The target was a DUF6894 domain-containing protein from Methylobacterium.

Target sequence (residues unprefixed below): MPTRLYRFHCTDGHDLVADLRGKRLPTVALVRMHAERVALKLMRGGGKLDWSAWQVDVYDATGRPVTSKPFTDLLR

Starting antibody Fv (heavy chain H: and light chain L:, each numbered sequentially): VH: EVQLAESGGGLVQPGGSLRLSCAASGFTFGNSISHWVRQVTGNGLEWVSTIADGVFEFYSDSVKGRFTVSRENAKNALFLQINGLRAGDTAVYYCARPGRRGGVYSALWGRGTLVTVSS VL: DIQMTQSPSSLSASLGDRVTITCRASQTINKNLNWYQQKPGKAPKLLIYGASILAIGVPSRFSGSGSGTDFTLTISSLQPEDFATYYCQQTFFSLYITFGQGTRLEIK

Folding the sequences together gives this model.
């Protein structure tokens, strides 16, 4: 089964929490699910920070953009 | 007061190389995001390269394989090594720091440095 | 990749006119769009960020609107210093940006 390397960088447009390891995933659906997990993990670790400007930007192994997910889509 | 200043441009022969610099004053690059953008006289703006967290490098297709972006924290400066230069690379090169989404910070641009590739 | 298309490519207008410039993204970018003004021989200057928020020091005659794929920059009453080229820029992918091709505004 072909997997591809993706990097899940979190940013507010100025600061960056870089994904140094990356993750190999076979489908875009799994990429979207993993982006959600990355965002939720960062918000949990960051406590009471204001996440309203933050998003997960996903890039493939060649550095091309794949998708972006605002943290606010995940807040209830 | 925060500023960006580009340098290192000049006249170069086709196939030649230059090393462009962008010095920051009033702030440190740290883990921030910075861009190189160029403009051929009379034409639009063209994104060239991005460096993030000092280690992640992104390049437009037009320069991939020929240009290398880097950051030297001790000098608080960005660099763009530009190799294999062609006539089409003649442009003013700007360094820029993007504005924040919903942030208080305006995007910063330097004054630019001119690269001329003679024929 | 996100492509940004500006319209018109150029326009001529008289002092005091209301001028509208549009920008279309090839995919939704929510409100992640900046507008820049560039005068000949100068670096671009940020006018609008977040589609509609004026940058510091920008006159109130400038306004931005839009969300998703369609965005508008408006100058409510054109002044002599507004003669410039205007660019939109997507910021949806902050590490891999793109600009529109520009709109040249000339004063009749």
């Amino acid at each position: 089964m072909p997997t591809r390397l993706y990097r899940f960088h979190c940013t507010d447009g100025h600061d960056l929490v870089a994904d140094l390891r990356g993750k190999r995933l076979p489908t875009v659906a799994l990429v979207r699910m993993h982006a959600e997990r990355v965002a939720l993990k960062l918000m949990r670790g960051g406590g009471k920070l204001d996440w309203s400007a933050w998003q997960v930007d996903v890039y493939d192994a060649t550095g091309r953009p794949v998708t972006s997910k605002p943290f606010t889509d995940l807040l209830r | 007061e925060v500023q960006l200043a580009e340098s290192g441009g000049g006249l170069v022969q086709p196939g030649g190389s230059l090393r462009l610099s962008c010095a920051a004053s009033g702030f440190t690059f740290g883990n921030s995001i910075s861009h190189w953008v160029r403009q051929v006289t009379g034409n639009g703006l063209e994104w060239v390269s991005t460096i993030a967290d000092g280690v992640f490098e992104f390049y437009s297709d037009s320069v991939k394989g020929r240009f290398t972006v880097s950051r030297e924290n001790a000098k608080n400066a960005l660099f763009l090594q530009i190799n294999g230069l062609r006539a089409g690379d003649t442009a003013v090169y700007y360094c820029a720091r993007p504005g924040r989404r919903g942030g208080v910070y305006s995007a910063l641009w330097g004054r630019g440095t001119l690269v001329t590739v003679s024929s | 990749d996100i492509q940004m298309t500006q319209s018109p490519s150029s326009l001529s207008a008289s002092l005091g006119d209301r001028v509208t410039i549009t920008c279309r993204a090839s995919q939704t970018i929510n409100k992640n769009l900046n507008w820049y003004q560039q005068k000949p021989g100068k670096a671009p200057k940020l006018l609008i960020y977040g589609a509609s928020i004026l940058a510091i020091g920008v006159p109130s005659r400038f306004s931005g609107s839009g969300s998703g794929t369609d965005f508008t920059l408006t100058i409510s009453s054109l002044q002599p210093e507004d003669f410039a080229t205007y660019y939109c820029q997507q910021t949806f992918f902050s590490l891999y940006i793109t600009f529109g091709q520009g709109t040249r505004l000339e004063i009749k």

All structures and effects on binding were computed, and none was tested experimentally.

## Mutant 1

The substitutions were H:arginine 100 to leucine and L:phenylalanine 92 to threonine. H:Arg100 had formed salt bridges with Asp12 and Asp15 and touched His14, while L:Phe92 had lain against Ser68, its backbone hydrogen-bonded to Gln55. This mutant was predicted to bind less strongly than the starting design, which was kept. It could not be placed reliably on the target, leaving the cause unclear.

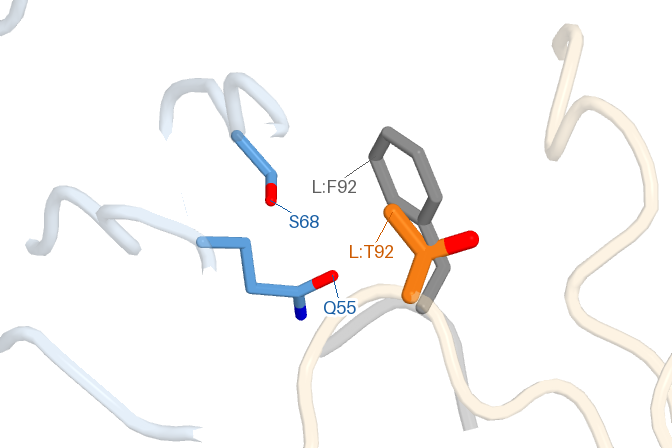
L:phenylalanine 92 to threonine near Gln55 and Ser68, with the old side chain gray, the new one orange and target residues blue. In every panel, a dashed line is a polar contact in that particular model; only those that persist from model to model count as bonds in the text.

## Mutant 2

H:glycine 54 to lysine was paired with H:phenylalanine 56 to valine. H:Gly54 had no lasting contact; H:Phe56 had rested on Arg7, His9, Ala18 and Leu20. The change was predicted to help binding greatly and was carried forward. H:Lys54 stayed clear of the target, H:Val56 met His9 and Leu16, and H:Val55 gained Leu20. The smaller side chain may have let the loop settle against these leucines, though an indirect contribution from the lysine remained possible.

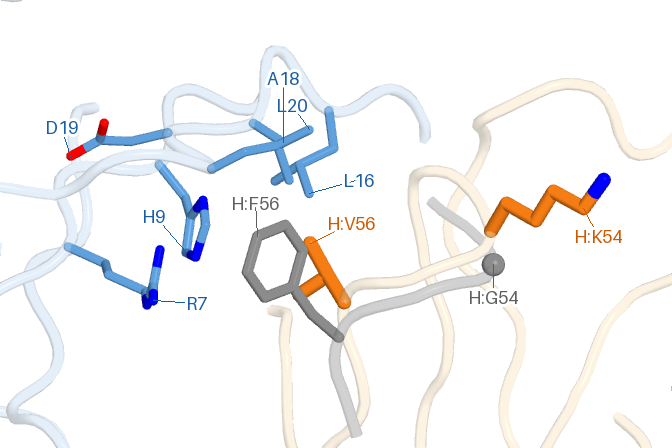
H:phenylalanine 56 to valine and H:glycine 54 to lysine, with Arg7, His9, Leu16, Ala18 and Leu20.

## Mutant 3

This mutant combined H:proline 98 to leucine with H:arginine 100 to threonine. The proline's backbone had hydrogen-bonded to His14, and the arginine had paired with Asp12. Modeled binding was weaker than in the best design so far, so both were dropped. H:Leu98 only grazed Gly13 and His14, and H:Thr100 took over a backbone bond to Asp12 from H:Arg101. Without the rigid proline, the loop may have shifted.

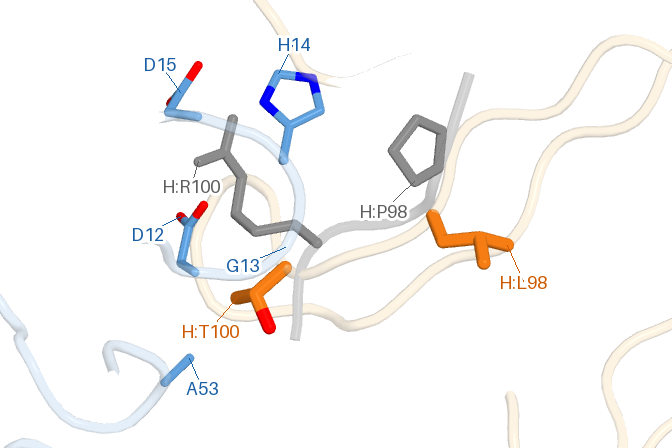
H:arginine 100 to threonine and H:proline 98 to leucine, with Asp12, Gly13, His14, Asp15 and Ala53.

## Mutant 4

Next came L:asparagine 30 to arginine and L:phenylalanine 92 to glutamine. L:Asn30 had just brushed Pro70, and L:Phe92 had contacted Gln55 and Ser68. Predicted binding was judged better, and both were kept. L:Arg30 packed against Pro70 and hydrogen-bonded to the Ser68 backbone, while L:Gln92 preserved the old contacts. Arginine's longer reach plausibly helped, even though H:Arg101 lost bonds to Thr11 and Ala53.

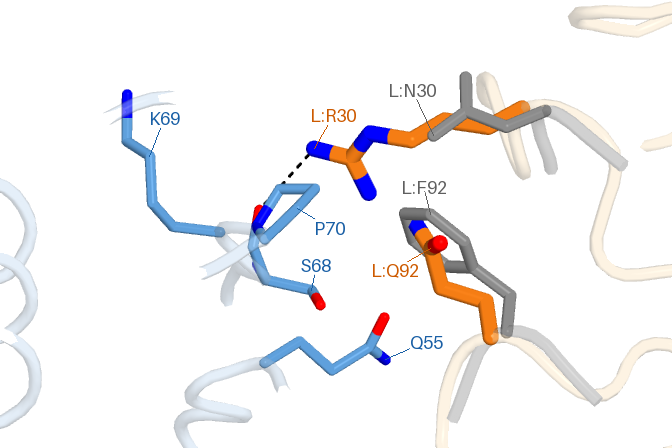
L:phenylalanine 92 to glutamine and L:asparagine 30 to arginine, with Gln55, Ser68 and Pro70.

## Mutant 5

H:tyrosine 105 to leucine accompanied L:tyrosine 96 to valine. H:Tyr105 had made no consistent contact; L:Tyr96 had lain on Arg64 and Pro65. The mutant was predicted to bind more strongly and became the best design so far. H:Leu105 reached His14, L:Val96 met Tyr59, and H:Arg101 recovered its bonds to Thr11 and Ala53. Compact aliphatic side chains may have fitted these target rings better.

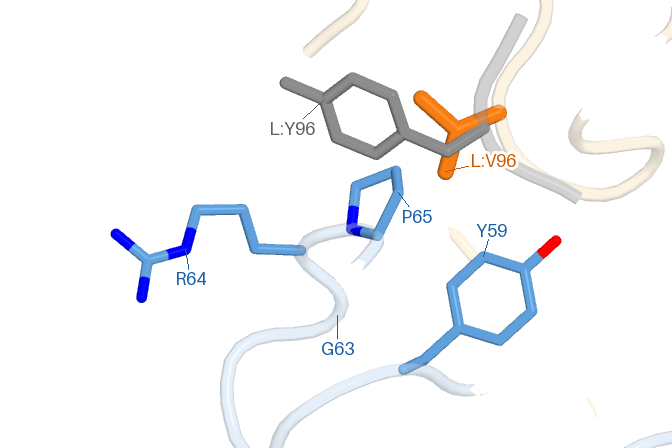
L:tyrosine 96 to valine, with Tyr59, Arg64 and Pro65.

## Mutant 6

The substitutions were H:alanine 52 to leucine and H:arginine 101 to isoleucine. H:Ala52 had touched Leu16; H:Arg101 had hydrogen-bonded to the backbones of Thr11, Asp12 and Ala53 and lain against Gln55. The change was predicted to hurt binding severely and was discarded. H:Leu52 still touched Leu16, but H:Ile101 lost hold of the target, and H:Asp53 left Ala18. Isoleucine's short, nonpolar side chain probably could not replace arginine's bonds, and the bulkier leucine may have crowded its neighbors.

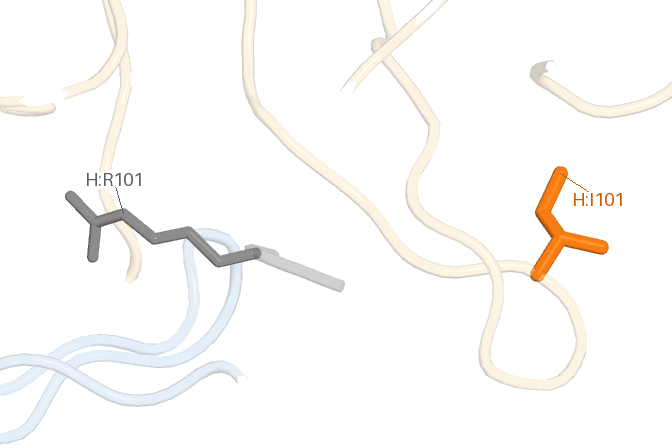
H:arginine 101 to isoleucine, with the old binder laid onto the new pose and no target residue near enough to draw.

## Mutant 7

H:glycine 99 to glutamine was combined with L:phenylalanine 93 to glutamate. H:Gly99 had skimmed Gly13 and His14, whereas L:Phe93 had covered Asp57, Tyr59, Pro65, Thr67 and Ser68. Computed binding was far weaker, and neither was kept. L:Glu93 retained only Pro65, H:Gln99 scarcely reached Gly13, and H:Pro98 lost its bond to His14. Glutamate probably covered the strands poorly and brought like charge near Asp57, while replacing glycine may have strained the heavy-chain loop.

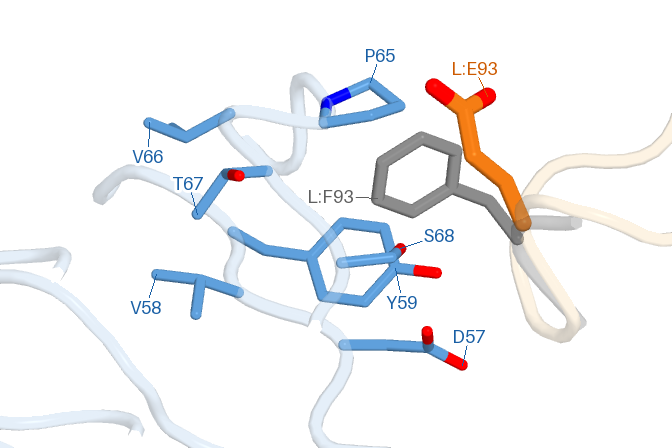
L:phenylalanine 93 to glutamate, with Asp57, Tyr59, Pro65, Thr67 and Ser68.

## Mutant 8

This mutant carried L:arginine 30 to isoleucine and L:phenylalanine 93 to leucine. L:Arg30 had hydrogen-bonded to Gln55 and Ser68 and rested on Pro70; L:Phe93 had spanned the strand patch from Asp57 to Ser68. Predicted binding was judged worse, and both were dropped. L:Ile30 hardly reached Pro70, L:Leu93 held only Pro65, and L:Leu95 lost its backbone bond to Tyr59. Hydrophobicity alone apparently could not replace the lost reach and flat surface.

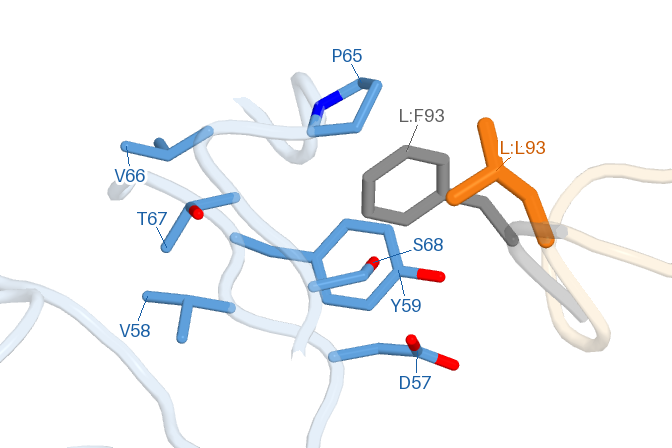
L:phenylalanine 93 to leucine, with Asp57, Tyr59, Pro65, Thr67 and Ser68.

## Mutant 9

H:serine 32 to asparagine came with H:valine 56 to histidine. H:Ser32 had touched His14, and H:Val56 had touched Leu16. The mutant was expected to bind far less strongly and was set aside. H:Asn32 added hydrogen bonds to His14 and Asp15, but H:His56 found no stable partner, and neighboring contacts with Ala18 and Leu20 vanished. Like the original phenylalanine, histidine may have been too bulky for this patch.

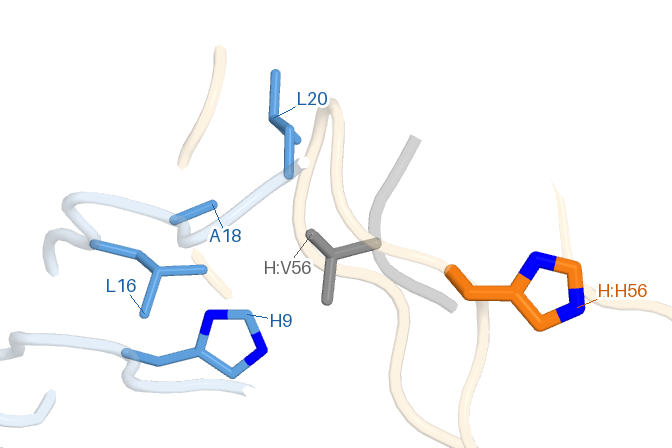
H:valine 56 to histidine, with His9, Leu16, Ala18 and Leu20.

## Mutant 10

The substitutions were H:arginine 101 to lysine and L:phenylalanine 93 to tyrosine. The arginine had engaged Thr11, Asp12, Ala53 and Gln55, and the phenylalanine the strand patch. The change was about neutral for predicted binding and was not adopted. H:Lys101 kept the Asp12 backbone bond but lost those to Thr11 and Ala53. L:Tyr93 preserved the ring's packing and hydrogen-bonded to the Thr67 and Ser68 backbones. Gains and losses may have canceled.

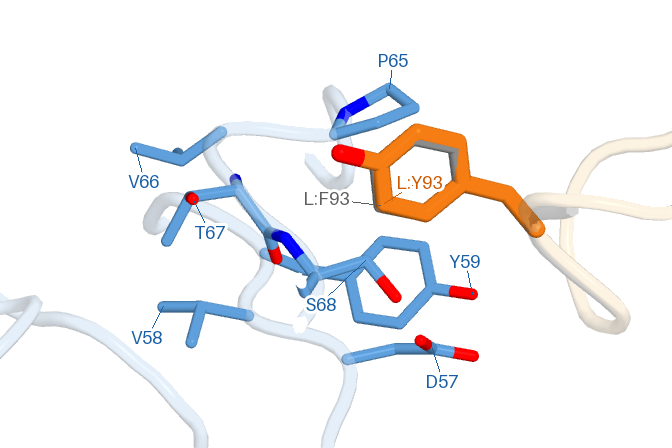
L:phenylalanine 93 to tyrosine, with Asp57, Tyr59, Pro65, Thr67 and Ser68.

## Mutant 11

L:phenylalanine 93 to tryptophan was paired with L:serine 94 to valine. Beside L:Phe93 on the strand patch, L:Ser94 had lightly touched Thr11, Gly13, Asp57 and Tyr59. Modeled binding was about as strong as in the best design so far, which stayed. L:Trp93 covered the same residues, and L:Val94 settled on Thr11 and Gly13, while H:Arg101 lost its Ala53 bond. The larger ring seemed to fit without adding much.

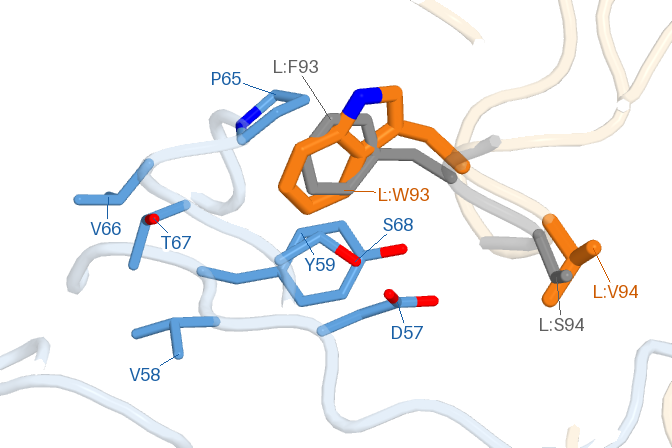
L:phenylalanine 93 to tryptophan and L:serine 94 to valine, with Asp57, Tyr59, Pro65 and Ser68.

## Mutant 12

H:leucine 105 to tyrosine, a reversion, accompanied L:phenylalanine 93 to isoleucine. The leucine had touched His14, and the phenylalanine the strand patch. Predicted binding was judged worse, and neither was kept. H:Tyr105 again made no lasting contact, L:Ile93 held only Tyr59 and Pro65, and L:Leu95 lost its backbone bond to Tyr59. Reduced packing at either site could have been responsible.

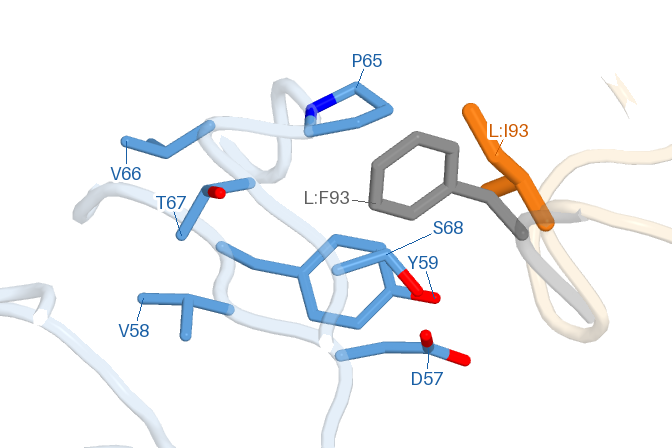
L:phenylalanine 93 to isoleucine, with Asp57, Tyr59, Pro65, Thr67 and Ser68.

## Mutant 13

This mutant joined H:arginine 100 to isoleucine with L:phenylalanine 93 to tryptophan. H:Arg100 had packed on Asp12 and His14 and formed salt bridges with Asp12 and Asp15; L:Phe93 had covered the strand patch. The mutant was predicted to bind about as strongly and was not adopted. Both new residues preserved the packing, but the salt bridges disappeared. These apparently mattered little, unless tryptophan offset their loss.

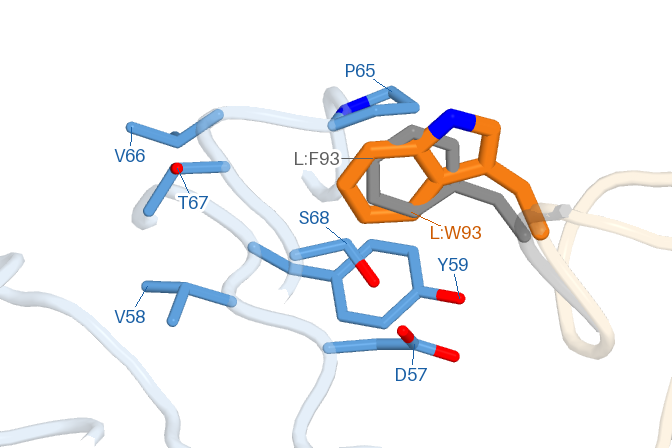
L:phenylalanine 93 to tryptophan, with Asp57, Tyr59, Pro65, Thr67 and Ser68.

## Mutant 14

The substitutions were H:aspartate 53 to serine and H:proline 98 to leucine. H:Asp53 had rested on Ala18, and the H:Pro98 backbone had bonded to His14. The change was predicted to hurt binding and was discarded. Neither new residue held a contact. Serine may have been too short to reach Ala18, and proline may have been needed to position its own carbonyl.

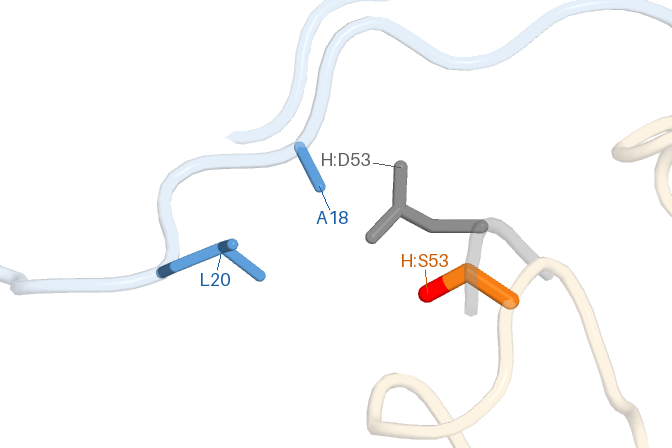
H:aspartate 53 to serine, with Ala18 and Leu20.

## Mutant 15

H:proline 98 to phenylalanine was combined with L:phenylalanine 93 to serine. The old residues had contacted His14 and the strand patch, respectively. Computed binding was weaker than in the best design so far, and both were dropped. H:Phe98 only brushed Gly13 and His14, and H:Arg100 lost its salt bridges. L:Ser93 hydrogen-bonded to Tyr59 and touched Pro65, probably too little to replace a ring.

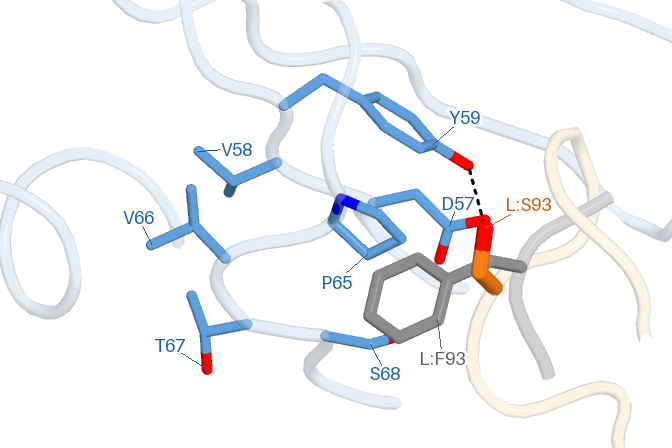
L:phenylalanine 93 to serine, with Asp57, Tyr59, Pro65, Thr67 and Ser68.

## What the predictions favored

The overall best was mutant 5, predicted to bind far more strongly than the start. It carried the substitutions H:Lys54, H:Val56, H:Leu105, L:Arg30, L:Gln92 and L:Val96.

Final sequence: VH: EVQLAESGGGLVQPGGSLRLSCAASGFTFGNSISHWVRQVTGNGLEWVSTIADKVVEFYSDSVKGRFTVSRENAKNALFLQINGLRAGDTAVYYCARPGRRGGVLSALWGRGTLVTVSS VL: DIQMTQSPSSLSASLGDRVTITCRASQTIRKNLNWYQQKPGKAPKLLIYGASILAIGVPSRFSGSGSGTDFTLTISSLQPEDFATYYCQQTQFSLVITFGQGTRLEIK

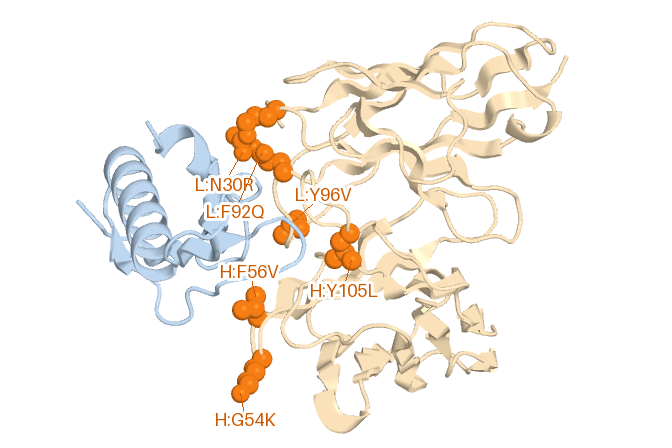
The whole final complex, with the target pale blue, the binder pale orange and side chains differing from the start as orange spheres.

Substitutions came in pairs, so preferences at single positions remained inferences. On the target's strands, the predictions favored an aromatic ring at L:93 covering Asp57, Tyr59, Pro65, Thr67 and Ser68, with L:Leu95 and L:Val96 against Tyr59. They also favored a long hydrogen-bond donor at L:30 reaching Gln55 and Ser68.

Along the target's Asp12 to His14 loop, they favored backbone bonds from H:Ile33 and H:Pro98, leucine at H:105, and a long, basic side chain at H:101. H:100 tolerated isoleucine alongside L:Trp93. Near Leu16, compact nonpolar residues were preferred at H:52 and H:56.

The predictions argued against non-aromatic residues at L:93, rings at H:56, isoleucine at H:101 or L:30, and replacing H:Pro98.